# Fitting a minibinder to ribosome-binding factor A

The surface this binder covers is a largely hydrophobic patch where a helix end, loops and strands meet. It belongs to ribosome-binding factor A from Bacteria division WOR-3, and the 64-residue minibinder lies against it with its second and third helices. All structures and binding outcomes here are computational estimates, not measurements.

Target sequence: MQYRERRVADAIRDIVADIILTKIADPGVGFVTVTRCSLSRDLRNATIYFSAMGDEEERQRSLAHLEHARGFIRHQLGLRLKMKFLPDIHFELDEILAQEQRIGKLLDELNPKPETEPQPGNEENN

Starting binder: SDEELLRRYAEEFEEMKEELPKKEFERELKAIWEEMRKIVENPEFFRRFRLLARKAWIDFLEQQ

The two are predicted to dock like this:
Amino acid sequence: MQYRERRVADAIRDIVADIILTKIADPGVGFVTVTRCSLSRDLRNATIYFSAMGDEEERQRSLAHLEHARGFIRHQLGLRLKMKFLPDIHFELDEILAQEQRIGKLLDELNPKPETEPQPGNEENN
Amino acid sequence: SDEELLRRYAEEFEEMKEELPKKEFERELKAIWEEMRKIVENPEFFRRFRLLARKAWIDFLEQQ
């Protein structure tokens, strides 16, 4: 039961990612990548988490444009995913997960910033 | 030709992924994208270019 739900969520994630990559021409979507999908316990709602290129304004613009395309995306999903009930689709930015991954990488690697900027005595501000 | 141009952009994106840090890669990719949006009139060519550019960013993130 729980493994079937996870497999469905993974299928939705992969299919929606492909739809966004190949079938959405709207330039306002920008550059995005789908990171994960979460199904509600009643299986009526799927949340698609994604990362977007750019600053916060650009990221919010991508979100708004994906939400505008939600009906088209759900329709395309329904053509490929044969379920008795097709869940409603919702989009959220996956900022916390992406930030946690970046912090983990930095902790594992030496920070190149101190070596590339030996700051305190090298530049004369006068 | 269209095929040669797409191949040249694919090679350029590979070089950019190898040589540029994240902020510069994203800035350059956006600049190329906006230029191509403005000058390309062939919708089938642009569809292929859009796929190429979108995949380049995704691949870059996977390398990080």

Each variant is built on the best design so far, the incumbent, and compared with it. Residues belong to the binder unless marked as the target's.

## The target's strands and their rim

Is W33Y+W57Y harmful or helpful to the complex? It is predicted to be harmful, so the starting design stays. In helix 2, Y33 meets target F31 as the tryptophan did. In helix 3, W57 spans target F31, V32, T33, A52 and M53, whereas the smaller tyrosine misses target T33 and A52. L61 picks up target T33, but K30 slips off target M53.

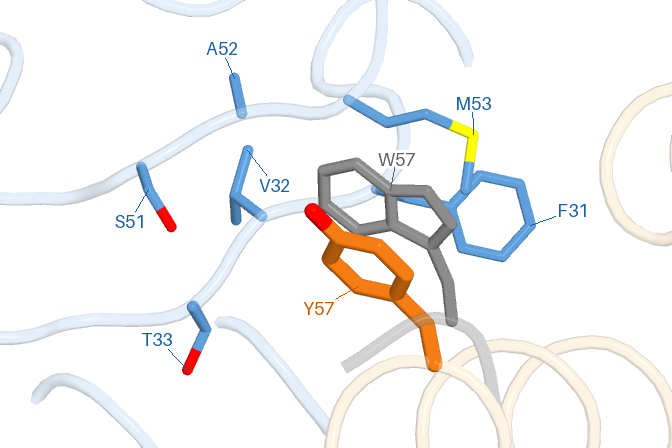
W57Y beside target F31, T33 and M53, with the old side chain gray, the new one orange and target residues blue. These views use one predicted model apiece and draw its polar contacts as dashes; a bond that most other predictions lack is treated as absent in the text.

Where does K30I belong: stronger binder, weaker binder or no change? A far weaker binder, by prediction. K30 in helix 2 lays its chain against target M53 and forms a salt bridge with target E58. Isoleucine cannot pair charges, a plausible cause, though the variant cannot be placed reliably on the target.

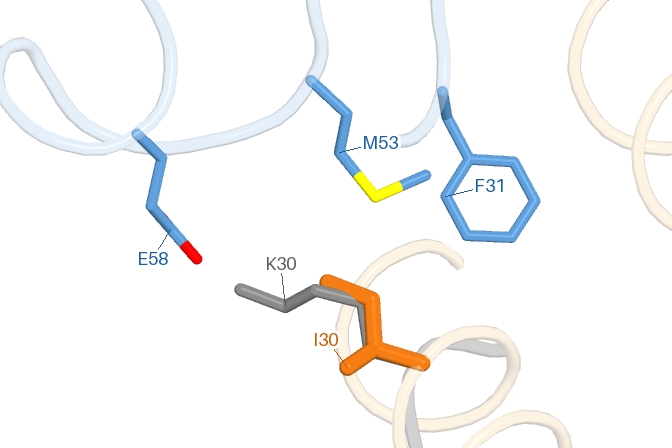
K30I laid onto the earlier pose, with target F31, M53 and E58.

What is the binding consequence of K30R+W57Y? Greatly reduced predicted binding. Arginine preserves both of the lysine's contacts. Y57 hydrogen-bonds to the backbone of target M53 but again gives up target T33 and A52, while R54 trades target L21 for a backbone bond to target D26.

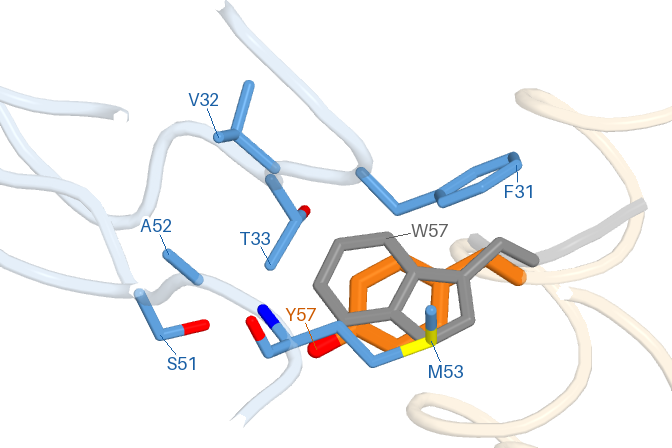
W57Y from this pair, among target F31, V32, T33 and M53.

Suppose W57Y is introduced alone: what happens? Binding is expected to weaken sharply. The same two contacts vanish despite the new bond to target M53, and K30, R54 and I58 each lose a contact too. Tryptophan's broad double ring apparently matters more than an added hydrogen bond. The milder loss with W33Y+W57Y hints that a smaller ring at 33 partly compensates.

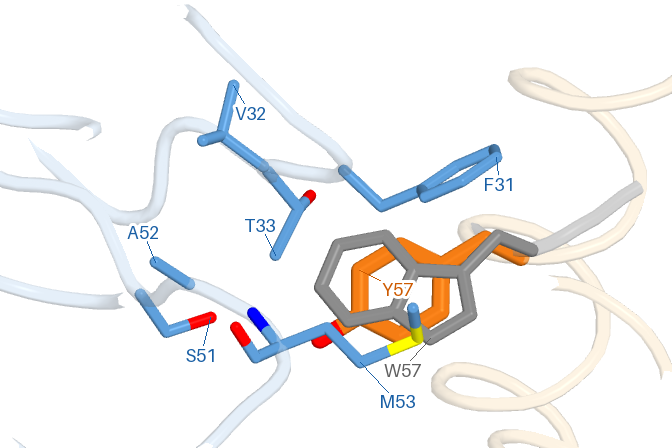
W57Y alone, with target F31, T33, A52 and M53.

Does A53S+W57F make the binder less sticky? Yes, it is predicted to be much less sticky, with no dependable bound arrangement. A53 rests on target F31. Serine would bring polarity to that greasy contact while phenylalanine shrinks the ring at 57, and either could be responsible.

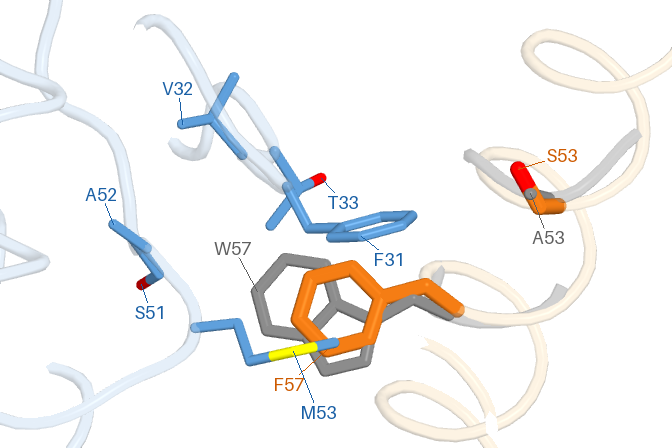
A53S+W57F overlaid on the earlier pose, near target F31, T33 and M53.

## The target's loop, tail and central patch

How does R50Y+Q64R compare with the incumbent? It probably underperforms by a wide margin. R50 in helix 3 touches only target A25; tyrosine also reaches target D26, P27, G30 and F31, bonding to the glycine's backbone. Yet the binder shifts, bringing W33 and F46 onto target P27 while L29 leaves target F31 and K30 leaves target M53. The terminal position 64 has no lasting contact either way. The new contacts may come at the cost of a better seating.

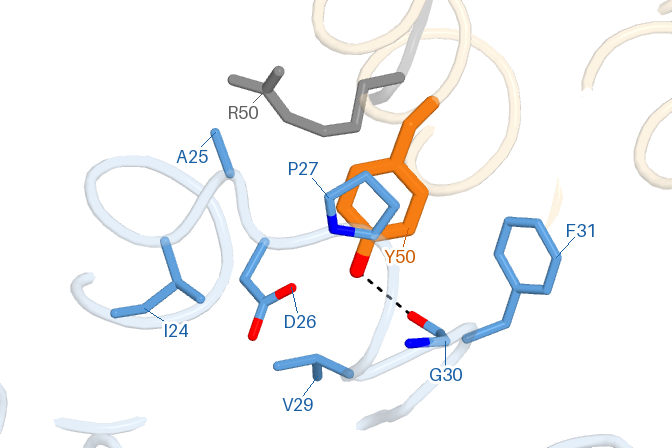
R50Y along target A25, D26, P27, G30 and F31.

Does E28R harm or help the complex? It is predicted to help, and this variant becomes the incumbent. E28 in helix 2 has no steady partner, and arginine only grazes Q119 in the target's tail. Reversing the charge might suit that acidic tail, but the contacts do not explain the gain.

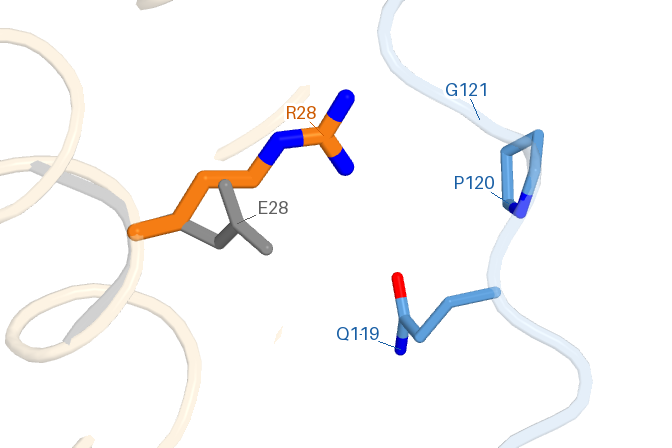
E28R near target Q119, P120 and G121, with the old binder laid onto the new pose.

Is W57I a stronger binder, a weaker one or unchanged? Far weaker in the prediction, with no trustworthy pose. Isoleucine is hydrophobic but short and branched, so it presumably cannot cover the stretch from target F31 to M53 as tryptophan does.

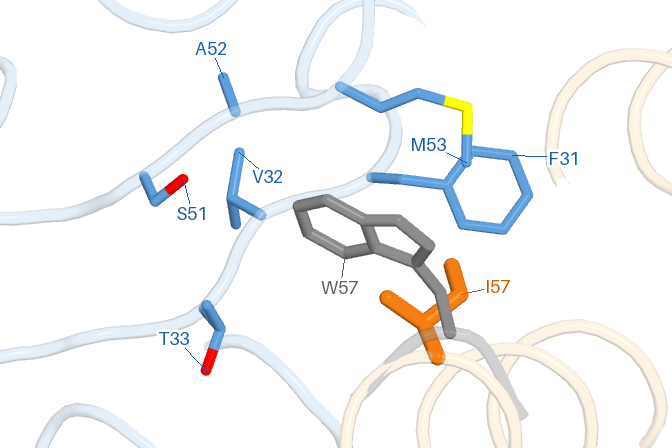
W57I superimposed on the earlier pose, with target F31, V32, T33 and M53.

## Around the end of the target's helix

What does R8A+R54K do to binding? It greatly reduces computed binding. R54 in helix 3 hydrogen-bonds to the backbone of target I20, L21 and I24, a job suited to arginine's forked tip. Lysine still lies against target L21 and F31 but bonds to target G30 instead, and the binder shifts. In helix 1, R8A removes a contact with target N126, so the blame cannot be assigned.

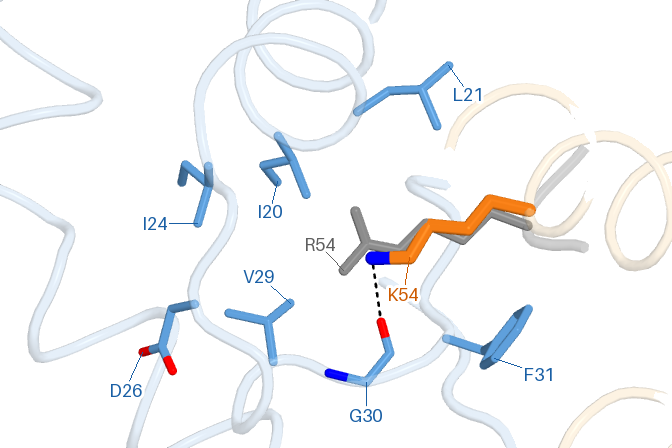
R54K among target I20, L21, I24, G30 and F31.

What would happen with L5E+L51I? Predicted binding improves, and both mutations are carried forward. L51 in helix 3 touches target L21, while isoleucine, branching closer to the backbone, also reaches target T22. R54 moves a backbone bond from target L21 to D26. Position 5 in helix 1 has no steady target contact, so I51 offers the more visible explanation, although it is not tested alone.

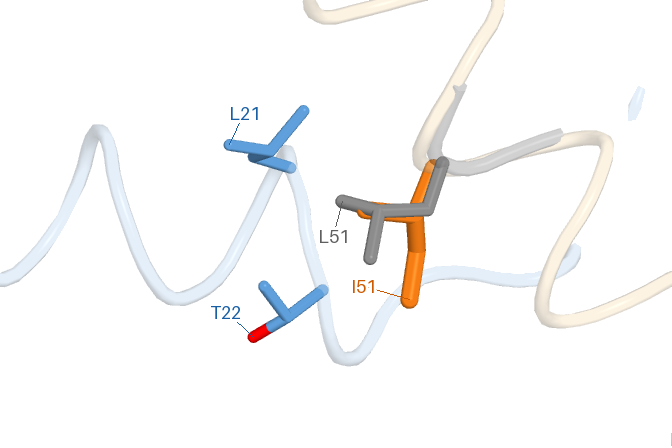
L51I against target L21 and T22.

Is the binder less sticky with A53F+I58Y? Yes, far less by prediction, and its placement becomes uncertain. In helix 3, A53 sits against target F31 and I58 against target T33. Aromatic rings may be too bulky for one or both spots.

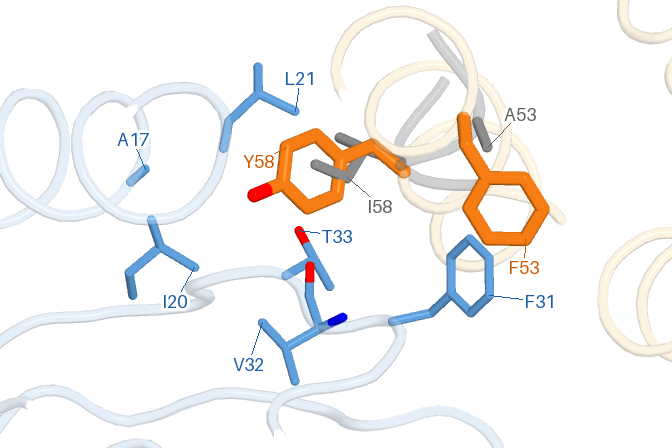
A53F+I58Y laid onto the earlier pose, with target L21, F31 and T33.

How does E26V+R54W fare against the incumbent? It probably falls far short, and no reliable pose emerges. E26 in helix 2 leans on target M53, which valine may not reach. Tryptophan is also unlikely to reproduce R54's bonds to the backbone of target I20, I24 and D26.

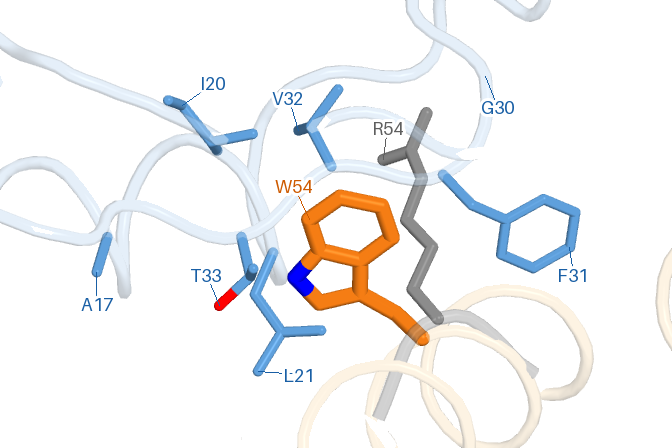
R54W overlaid on the earlier pose, beside target I20, L21 and F31.

## The binder helices flanking target F31 and M53

Is K22R+E26L helpful or harmful? Very harmful, the prediction says, leaving the bound geometry unresolved. K22 in helix 2 only brushes target Q101, and arginine keeps its charge. Leucine removes the charge at 26, beside target M53, making it the likelier, though unproven, cause.

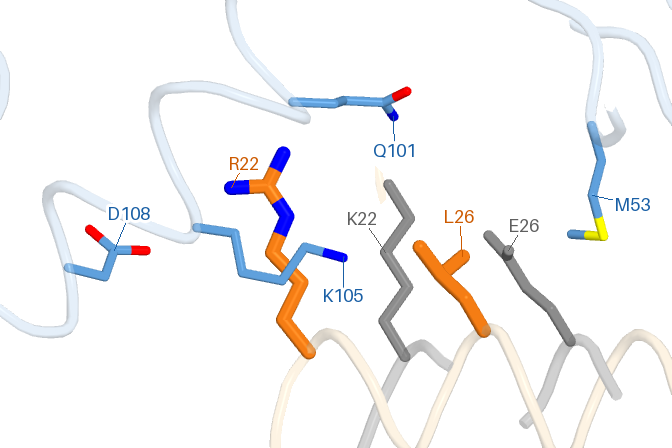
K22R+E26L with target M53, Q101, K105 and D108.

Which bin fits K38R+R54K: stronger, weaker or no change? Essentially no predicted change, so the incumbent stays. Position 38 in helix 2 has no steady partner before or after. K54 again swaps arginine's backbone bonds for one to target G30 and remains against target F31, which A53 now leaves. Lysine is thus tolerable here, and the earlier loss may owe something to R8A or to the different background.

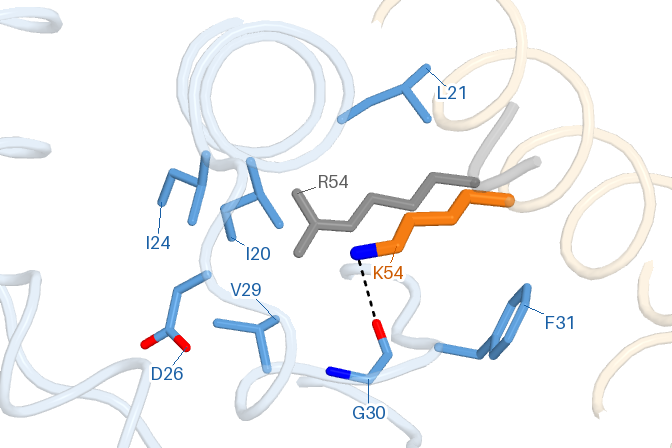
R54K beside target I20, I24, D26, G30 and F31.

Suppose the binder takes L29Y+W57I: what follows? Binding is expected to weaken greatly, with no credible pose. L29 in helix 2 contacts target F31, where tyrosine might crowd. W57I already fares badly alone, and an added ring at 29 evidently fails to rescue it.

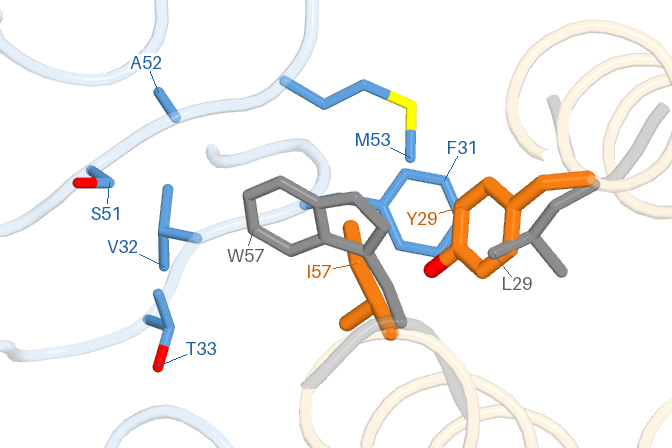
L29Y+W57I superimposed on the earlier pose, with target F31, T33 and M53.

Does K22R+W33F leave the binder less sticky? No, it is predicted to be stickier and becomes the incumbent. R22 skims target Q101 just as lysine did. F33 keeps the aromatic contact with target F31, which K30 now reaches too. The smaller ring may let helix 2 settle more snugly, though neither mutation is isolated. R22's presence here also deepens the suspicion of E26L.

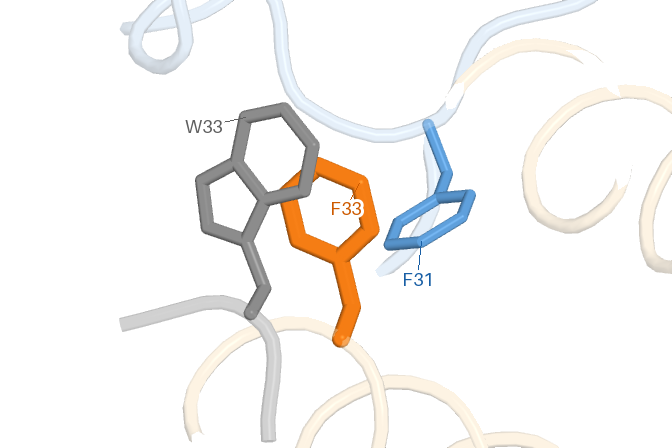
W33F against target F31.

How does L61I measure up to the incumbent? It probably matches it, and is not kept. Either side chain, near the end of helix 3, makes only glancing contact with target T33, so the change of shape seems to matter little.

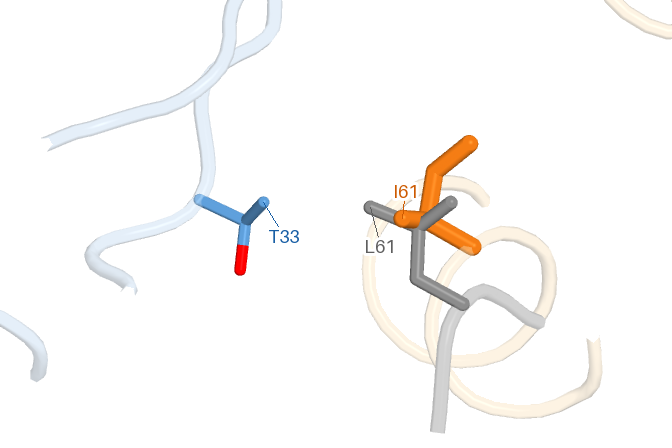
L61I near target T33.

## The whole interface

The best design carries L5E+K22R+E28R+W33F+L51I. It has a confidently modelled interface and is predicted to bind far better than the start.

Final binder: SDEEELRRYAEEFEEMKEELPRKEFERRLKAIFEEMRKIVENPEFFRRFRILARKAWIDFLEQQ

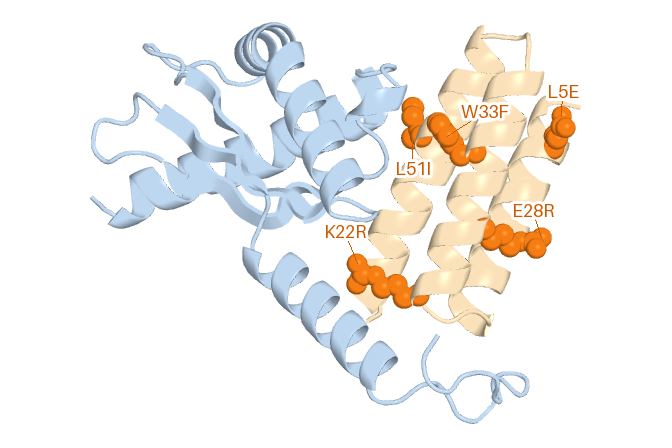
The final complex, with the target pale blue, the binder pale orange and side chains that differ from the start as orange spheres.

The predictions favor tryptophan at 57, spread across target F31, V32, T33, S51, A52 and M53. Around target F31 they favor L29, a small A53 and an aromatic ring at 33, phenylalanine in the best design. Branched hydrophobic side chains complete the patch, with I51 on target L21 and T22 and I58 on target T33.

At the edges, the favored design has R54 bonding to the backbone at the target's helix end, although lysine can be tolerated. It also has a long, positive residue at 30 facing target E58, and E26 beside target M53. Arginine is preferred to glutamate at 28 despite scant contact.

The predictions argue most directly against shrinking W57 or replacing K30 with isoleucine. Paired mutations also suggest caution with hydrophobic residues at 26, aromatic rings at 50, 53, 54 or 58, and new contacts that pull helix 2 away from target F31 and M53.